# Fitting a helical minibinder to a dienelactone hydrolase domain

An exposed patch of greasy side chains poses a problem of fit: a binder has to cover it closely enough to displace water while accommodating the polar groups around it. This site, on a dienelactone hydrolase domain-containing protein from Burkholderiales, mixes valines and phenylalanines with glutamines and arginines.

Target sequence: MPVTSTQRILVAQQFVRFGFGEHIEAGAPFYSADFLTQELTTTEVQAVLSVVERFNAFSGGAVAGAIERFRGRVRSWRFGRAGAPVLVVTLPYWTHQVEEEPLGAPTGTLITDQDHLALVEELRQLFVKDLDVLKFEPYPGVAHSWAAWWR

Starting binder, 65 residues in three helices: MSPAMRILFNQLKVQLTAGLSEENREKLVSLIDRFMDELDNEDSTLESMQQALQEVIDAHRRFRQ

Modelled complex:
Amino acid sequence: MPVTSTQRILVAQQFVRFGFGEHIEAGAPFYSADFLTQELTTTEVQAVLSVVERFNAFSGGAVAGAIERFRGRVRSWRFGRAGAPVLVVTLPYWTHQVEEEPLGAPTGTLITDQDHLALVEELRQLFVKDLDVLKFEPYPGVAHSWAAWWR
Amino acid sequence: MSPAMRILFNQLKVQLTAGLSEENREKLVSLIDRFMDELDNEDSTLESMQQALQEVIDAHRRFRQ
Repeated sequence: MPVTSTQRILVAQQFVRFGFGEHIEAGAPFYSADFLTQELTTTEVQAVLSVVERFNAFSGGAVAGAIERFRGRVRSWRFGRAGAPVLVVTLPYWTHQVEEEPLGAPTGTLITDQDHLALVEELRQLFVKDLDVLKFEPYPGVAHSWAAWWR
Repeated sequence: MSPAMRILFNQLKVQLTAGLSEENREKLVSLIDRFMDELDNEDSTLESMQQALQEVIDAHRRFRQ
């Protein structure tokens, strides 16, 4: 009997589940901090999230749907894992940041400091209150970025 | 394999091979690539796809010990 597309997706999801550390015992170290190297558009990360299976409270489909309202309001996304799913969002430049970098002209949409703070809070409310994210905090590996960490 | 799935698999390939010796990284990458090819193979069976995946899992566990 021919293999269906559904069966192929289910086997692919087994690899995704393995790659996200289903086999890692509690307290196991992360394999690499470099897993978050690929910068993705909103469309691209939504596509990736849509094939990712659940991990505890994380739902790839729910996250993919929820972030649609940020299309065009953020610069990029990164998705990967360090024990559990991690979603990184990179924000537009804001006025105060530009004024503190006199030799570098910005190359993108500039927003006000007030709009920056409001955007961060909107993202925090979505991730922490609606999507059960454990922590939403600055991501030190990428400038102007925040990471949503699931349990 | 869809473009989204390929993006995710390439990210996982980097994650799963990080920290391995060059020799073991190349071996595991090869096994992951063969699994990805098997997912796209018109003649694959559920068993052949699952076996290719199991080879990836077994190699990863062995190389991480």

Every complex described here was modelled, and every outcome is a prediction rather than a measurement. At each step, a script mutated the working design, the best one so far. Residues belong to the binder unless labelled as the target's.

## Step 1: F9→W and V56→F

F9, in helix 1, lay against target A12, F15 and V16, while V56, in helix 3, grazed target F15 and F18. The variant ranked about the same and was dropped. F56 engaged both target rings, but W9 kept only target F15, so gains and losses may have cancelled.

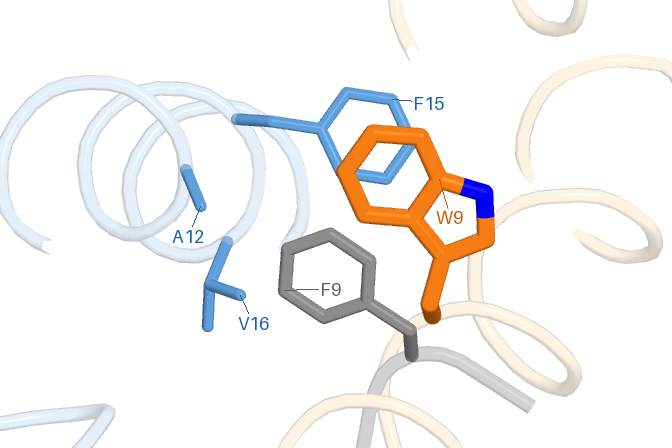
F9→W beside target A12, F15 and V16, with the old side chain gray, the new one orange and target residues blue. The close-ups each come from a single predicted structure, whose polar contacts are dashed; the text follows the consensus of the predictions, so the two can differ.

## Step 2: N41→W and R61→L

The backbone of loop residue N41 hydrogen-bonded to target R8; R61, in helix 3, had no regular partner. The pair scored far below the working design and was discarded. It could not be placed reliably on the target, leaving the cause unclear.

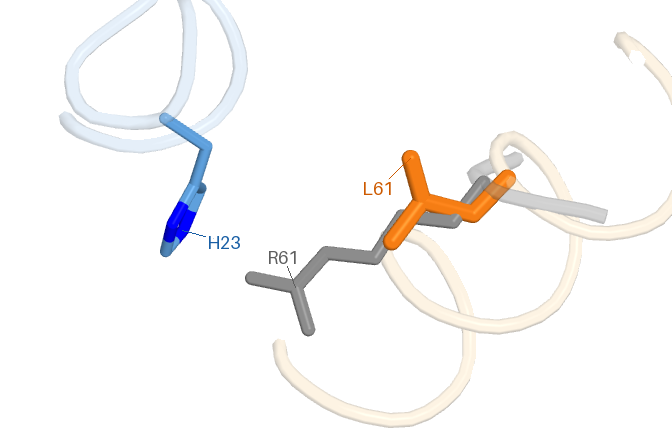
R61→L near target H23, overlaid on the earlier design's pose.

## Step 3: Q11→F and H60→Y

Q11, in helix 1, brushed target F35 and Q38, and H60, in helix 3, rested on target F18. Predicted affinity hardly moved, and neither mutation was kept. F11 covered target F35, L36 and T37, and Y60 added target E22, but I7 lost target V48. The added contacts brought no evident benefit.

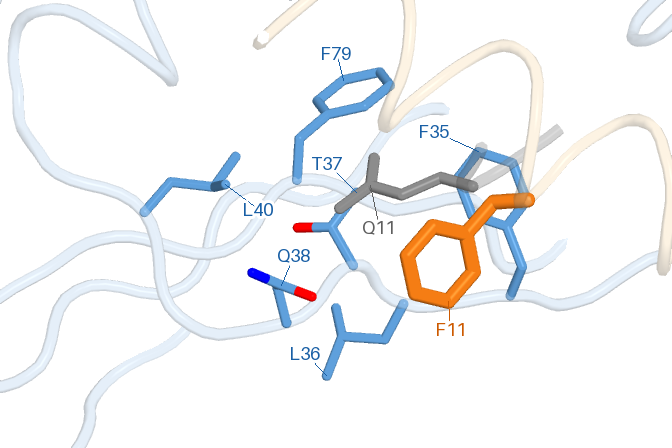
Q11→F with target F35, L36 and T37.

## Step 4: L8→D and M49→S

L8, in helix 1, nestled among target V16, F20, V48 and V51; M49, in helix 3, met target V3, R8 and V11. The mutations were predicted to destabilize the complex severely and were rejected. No dependable binding geometry emerged. Burying aspartate's charge in an oily pocket is a likely cause, though serine may have contributed.

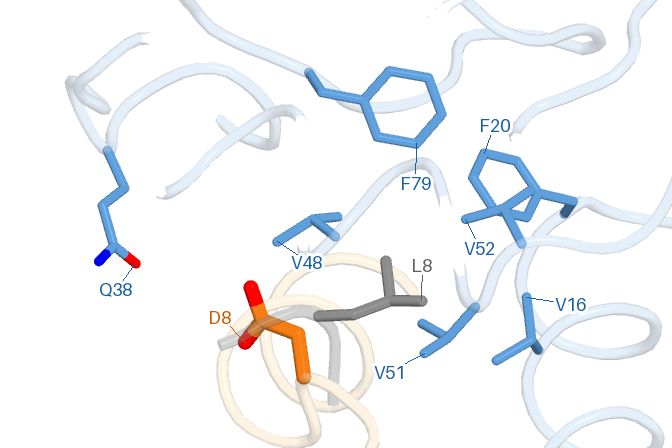
L8→D among target V16, F20, V48 and V51, overlaid on the earlier pose.

## Step 5: I7→L and H60→Q

I7, in helix 1, touched target L40 and V48, and H60 touched target F18. The result was roughly a tie, so the working design stayed. L7 shifted to target T37 and Q38, while Q60 kept target F18 and, along with L16, reached target H23. Both positions seemed tolerant.

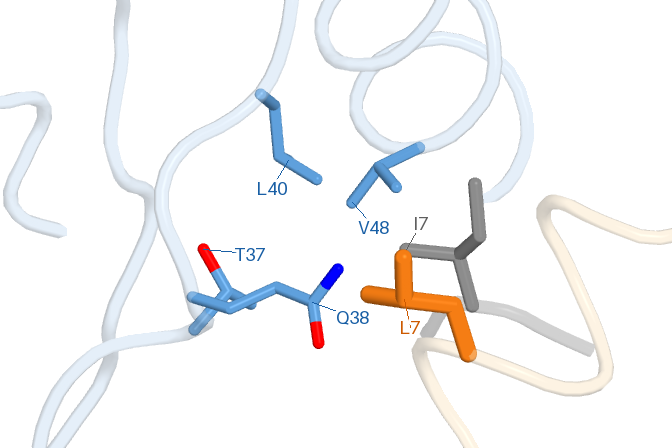
I7→L with target T37, Q38, L40 and V48.

## Step 6: Q11→M and Q15→S

Q11 skimmed target F35 and Q38, while Q15, one turn along, leaned on target F35. Predicted affinity increased greatly, and both mutations entered the working design.

M11 spread over target F35, L36 and T37, whereas S15 only grazed target F35 and R81. A4 also gained target V48, and I7 gained target T37. Similar contacts from F11 had brought no net gain in step 3, so the smaller serine may have helped helix 1 settle, although neither mutation was tested alone.

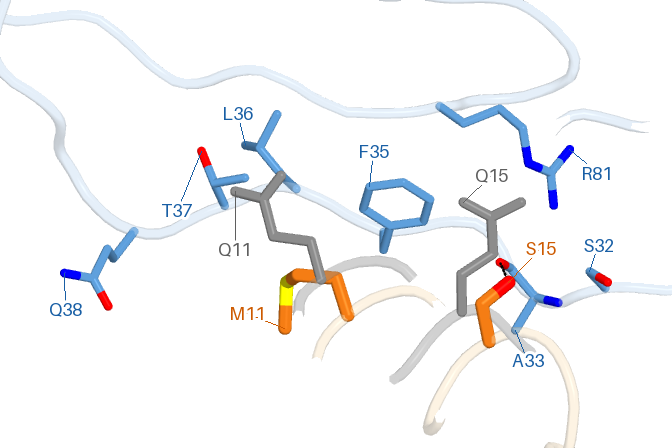
Q11→M and Q15→S near target F35, L36, T37 and R81.

## Step 7: F35→Y and E42→N

The binder's own F35, in helix 2, sat against target V11 and F15; loop residue E42 scarcely reached target R8. This variant ranked far worse and was set aside. Its placement was uncertain, but tyrosine may have pushed a hydroxyl into a nonpolar seam with no hydrogen-bond partner.

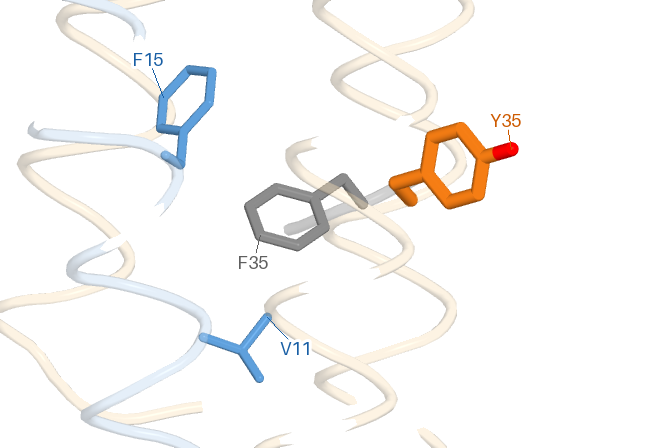
Binder F35→Y beside target V11 and F15, overlaid on the earlier pose.

## Step 8: I57→F and R64→D

In helix 3, I57 contacted target F18 and R64 contacted target Y31. Together the mutations were expected to hurt, and they were not kept. F57 still met target F18, while D64 moved to target F30. These contacts do not explain the decline.

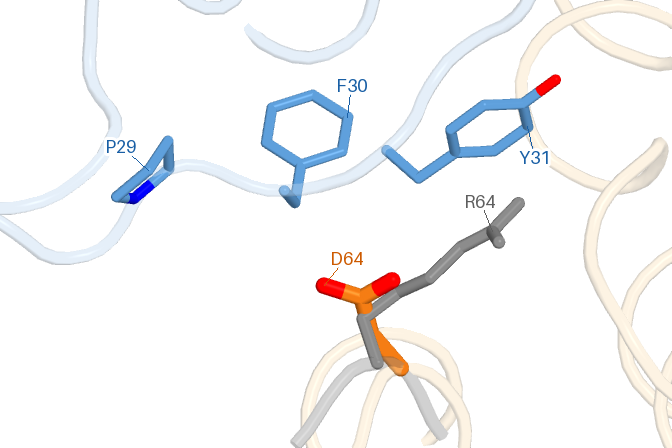
R64→D near target P29, F30 and Y31.

## Step 9: E38→R and D40→E

E38 and D40, in helix 2, both made glancing contact with target R8. Predicted affinity decreased, and the pair was dropped. The replacements remained peripheral. L46 gained target Q7, but A4 lost target V48 and S44 lost its hydrogen bond to target R8. A new positive charge near that arginine may have been unfavorable.

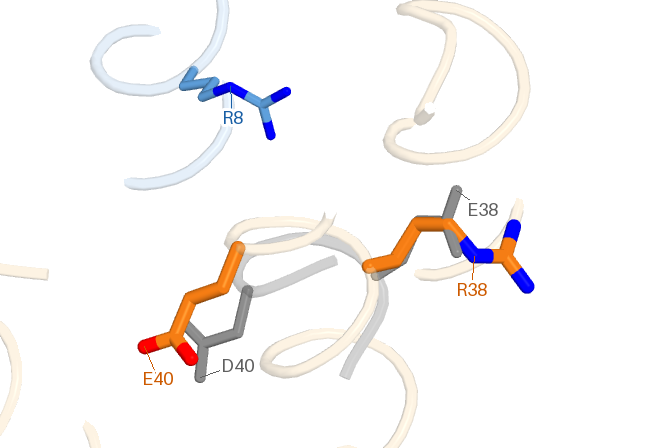
E38→R and D40→E around target R8.

## Step 10: L8→R and S15→W

L8 was surrounded by target V16, V48, V51 and V52, and S15 lightly touched target F35 and R81. Scoring far below the working design, the variant was rejected. It had no trustworthy modelled arrangement. A buried charge at position 8 or crowding at position 15 could each account for the loss.

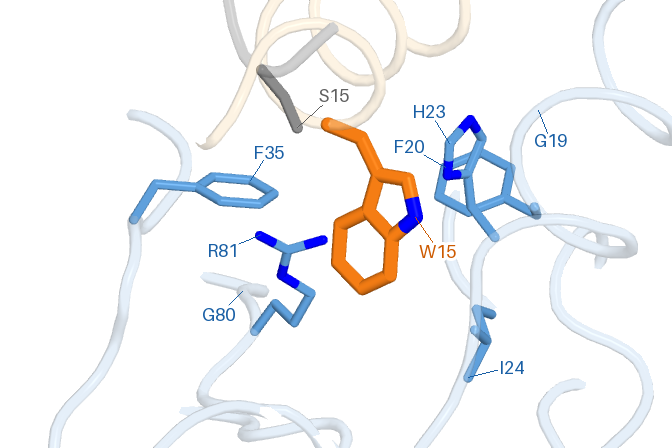
S15→W with target G19, F20, F35 and R81.

## Step 11: M11→G and R61→Y

M11 lay across target F35, L36 and T37, while R61 still lacked a consistent partner. The combination was predicted to stabilize the complex and became the working design.

G11 retained only faint contact with target F35, but Y61 reached target F18, A28, P29 and F30. Nearby, H60 gained target Y31 and R64 gained target P29. The broader footprint of helix 3 may have outweighed losing methionine, or methionine may have mattered little.

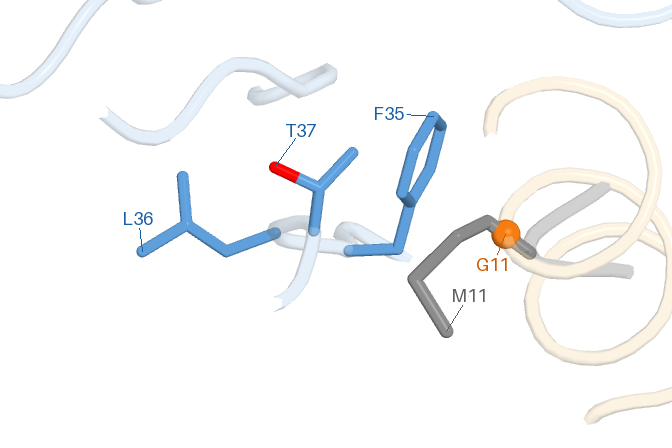
M11→G beside target F35, L36 and T37.

## Step 12: M5→E and L12→F

In helix 1, M5 touched target A12 and V51, and L12 faced target F15, V16, G19, F20 and F35. The variant ranked better, and both mutations were carried forward.

E5 kept target V51 and formed a salt bridge with target R8, which also paired with D40. F12 had the same neighbors as leucine. L39 gained contact with target R8 and L46 with target Q7, though L8 and F9 lost some partners. Charge pairing, fuller use of the space over target G19, or both could explain the gain.

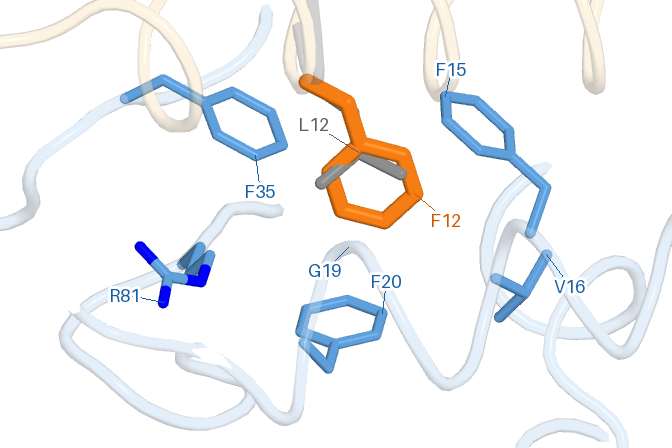
L12→F among target F15, V16, G19, F20 and F35.

## Step 13: G11→K and Y61→Q

G11 brushed target F35, and Y61 by now only grazed target F18. Predicted affinity decreased sharply, so the working design stood. K11 met target F35 and Q38, while Q61 found no lasting partner. L8 regained target V16 and V48, but A4, E5 and I7 each lost contacts. Lysine may have shifted helix 1, though the loss of tyrosine could also matter.

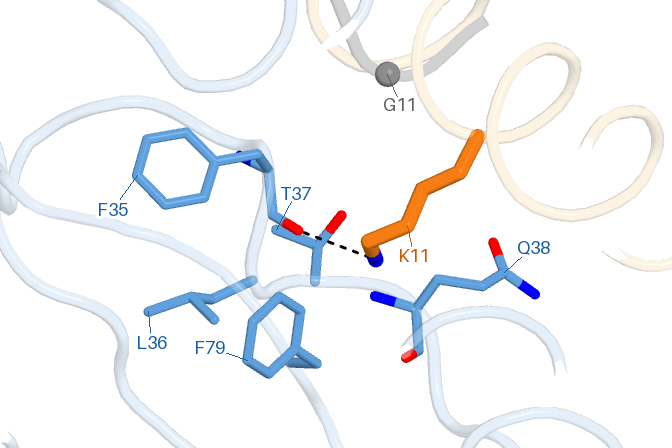
G11→K near target F35, T37 and Q38.

## Step 14: A18→Y and M49→N

Loop residue A18 had no persistent target contact, while M49 lay against target V3, R8 and V11. The ranking was essentially unchanged, and the pair was not adopted. N49 kept only target V11, but Y18 and S15 reached target A33, and S44 made a backbone-to-backbone hydrogen bond with target V3. These additions may have offset the loss.

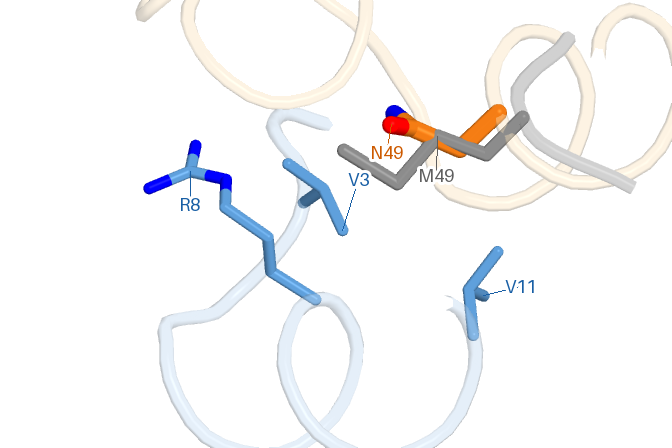
M49→N with target V3, R8 and V11.

## Step 15: F35→E and R64→L

Binder F35 covered target V11 and F15; R64 no longer had a stable partner. The variant ranked far worse and was discarded. No convincing complex was obtained. As in step 7, polarity at position 35 is the likelier culprit, though it was never tested alone.

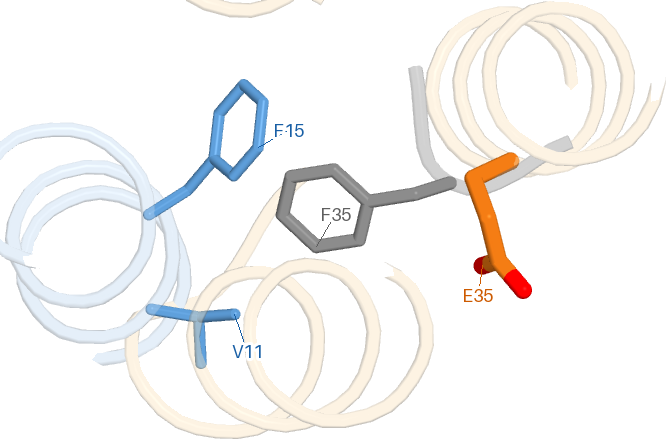
Binder F35→E beside target V11 and F15, overlaid on the earlier pose.

## Step 16: L8→D and L53→I

L8 now sat against target F20, V51 and F79, and L53, in helix 3, against target Q14 and F15. These mutations were expected to hurt badly and were rejected. The binder's position was unresolved. Charge at position 8 again offers an explanation, although isoleucine's branching may also have suited the helix poorly.

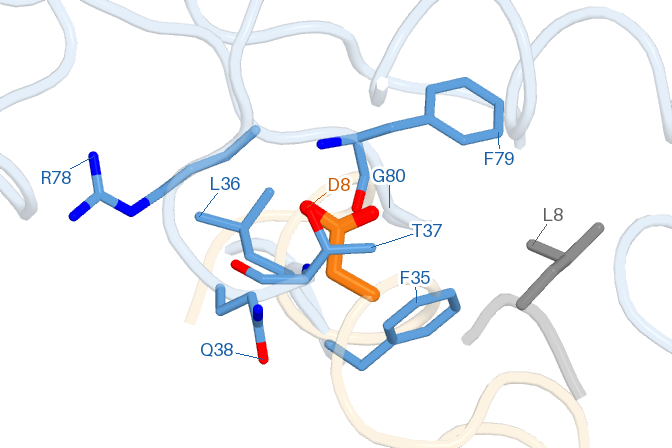
L8→D near target F35, Q38 and F79, overlaid on the earlier pose.

## The resulting design

The best design came from step 12 and ranked far better than the start, with a confidently predicted interface. It carried M5→E, Q11→G, L12→F, Q15→S and R61→Y.

Final sequence: MSPAERILFNGFKVSLTAGLSEENREKLVSLIDRFMDELDNEDSTLESMQQALQEVIDAHYRFRQ

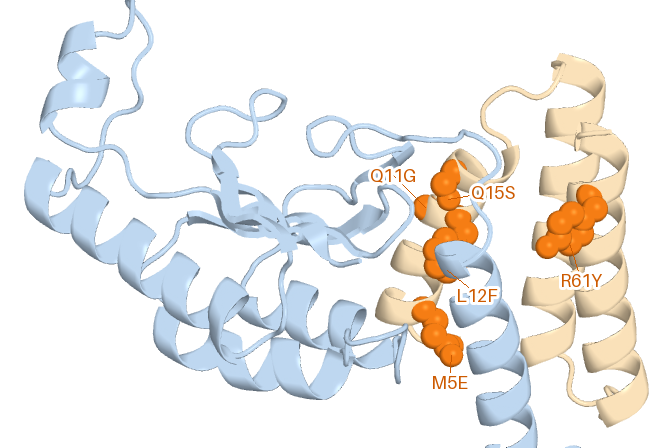
The final complex, with the target pale blue, the binder pale orange and side chains that differ from the start as orange spheres.

## What this target wants from a binder

The predictions favor a nonpolar core drawn from all three helices. L8 fits beside target F20, V51 and F79, and F12 lies over target G19. Binder F9, L16, F35 and L53 surround target F15, while I57 and H60 cover target F18.

Around that core, they favor acidic residues at positions 5 and 40 facing target R8, small residues at 11 and 15, and tyrosine at 61. The mutations behind these preferences arrived in pairs, so individual credit remains uncertain. Positions 7, 49 and 60 accepted some substitutions.

The predictions argue most consistently against charge at position 8 and polar groups at binder position 35, since every variant carrying either ranked far worse. Extra bulk at the rim, even when it reached new target residues, did not reliably raise predicted affinity.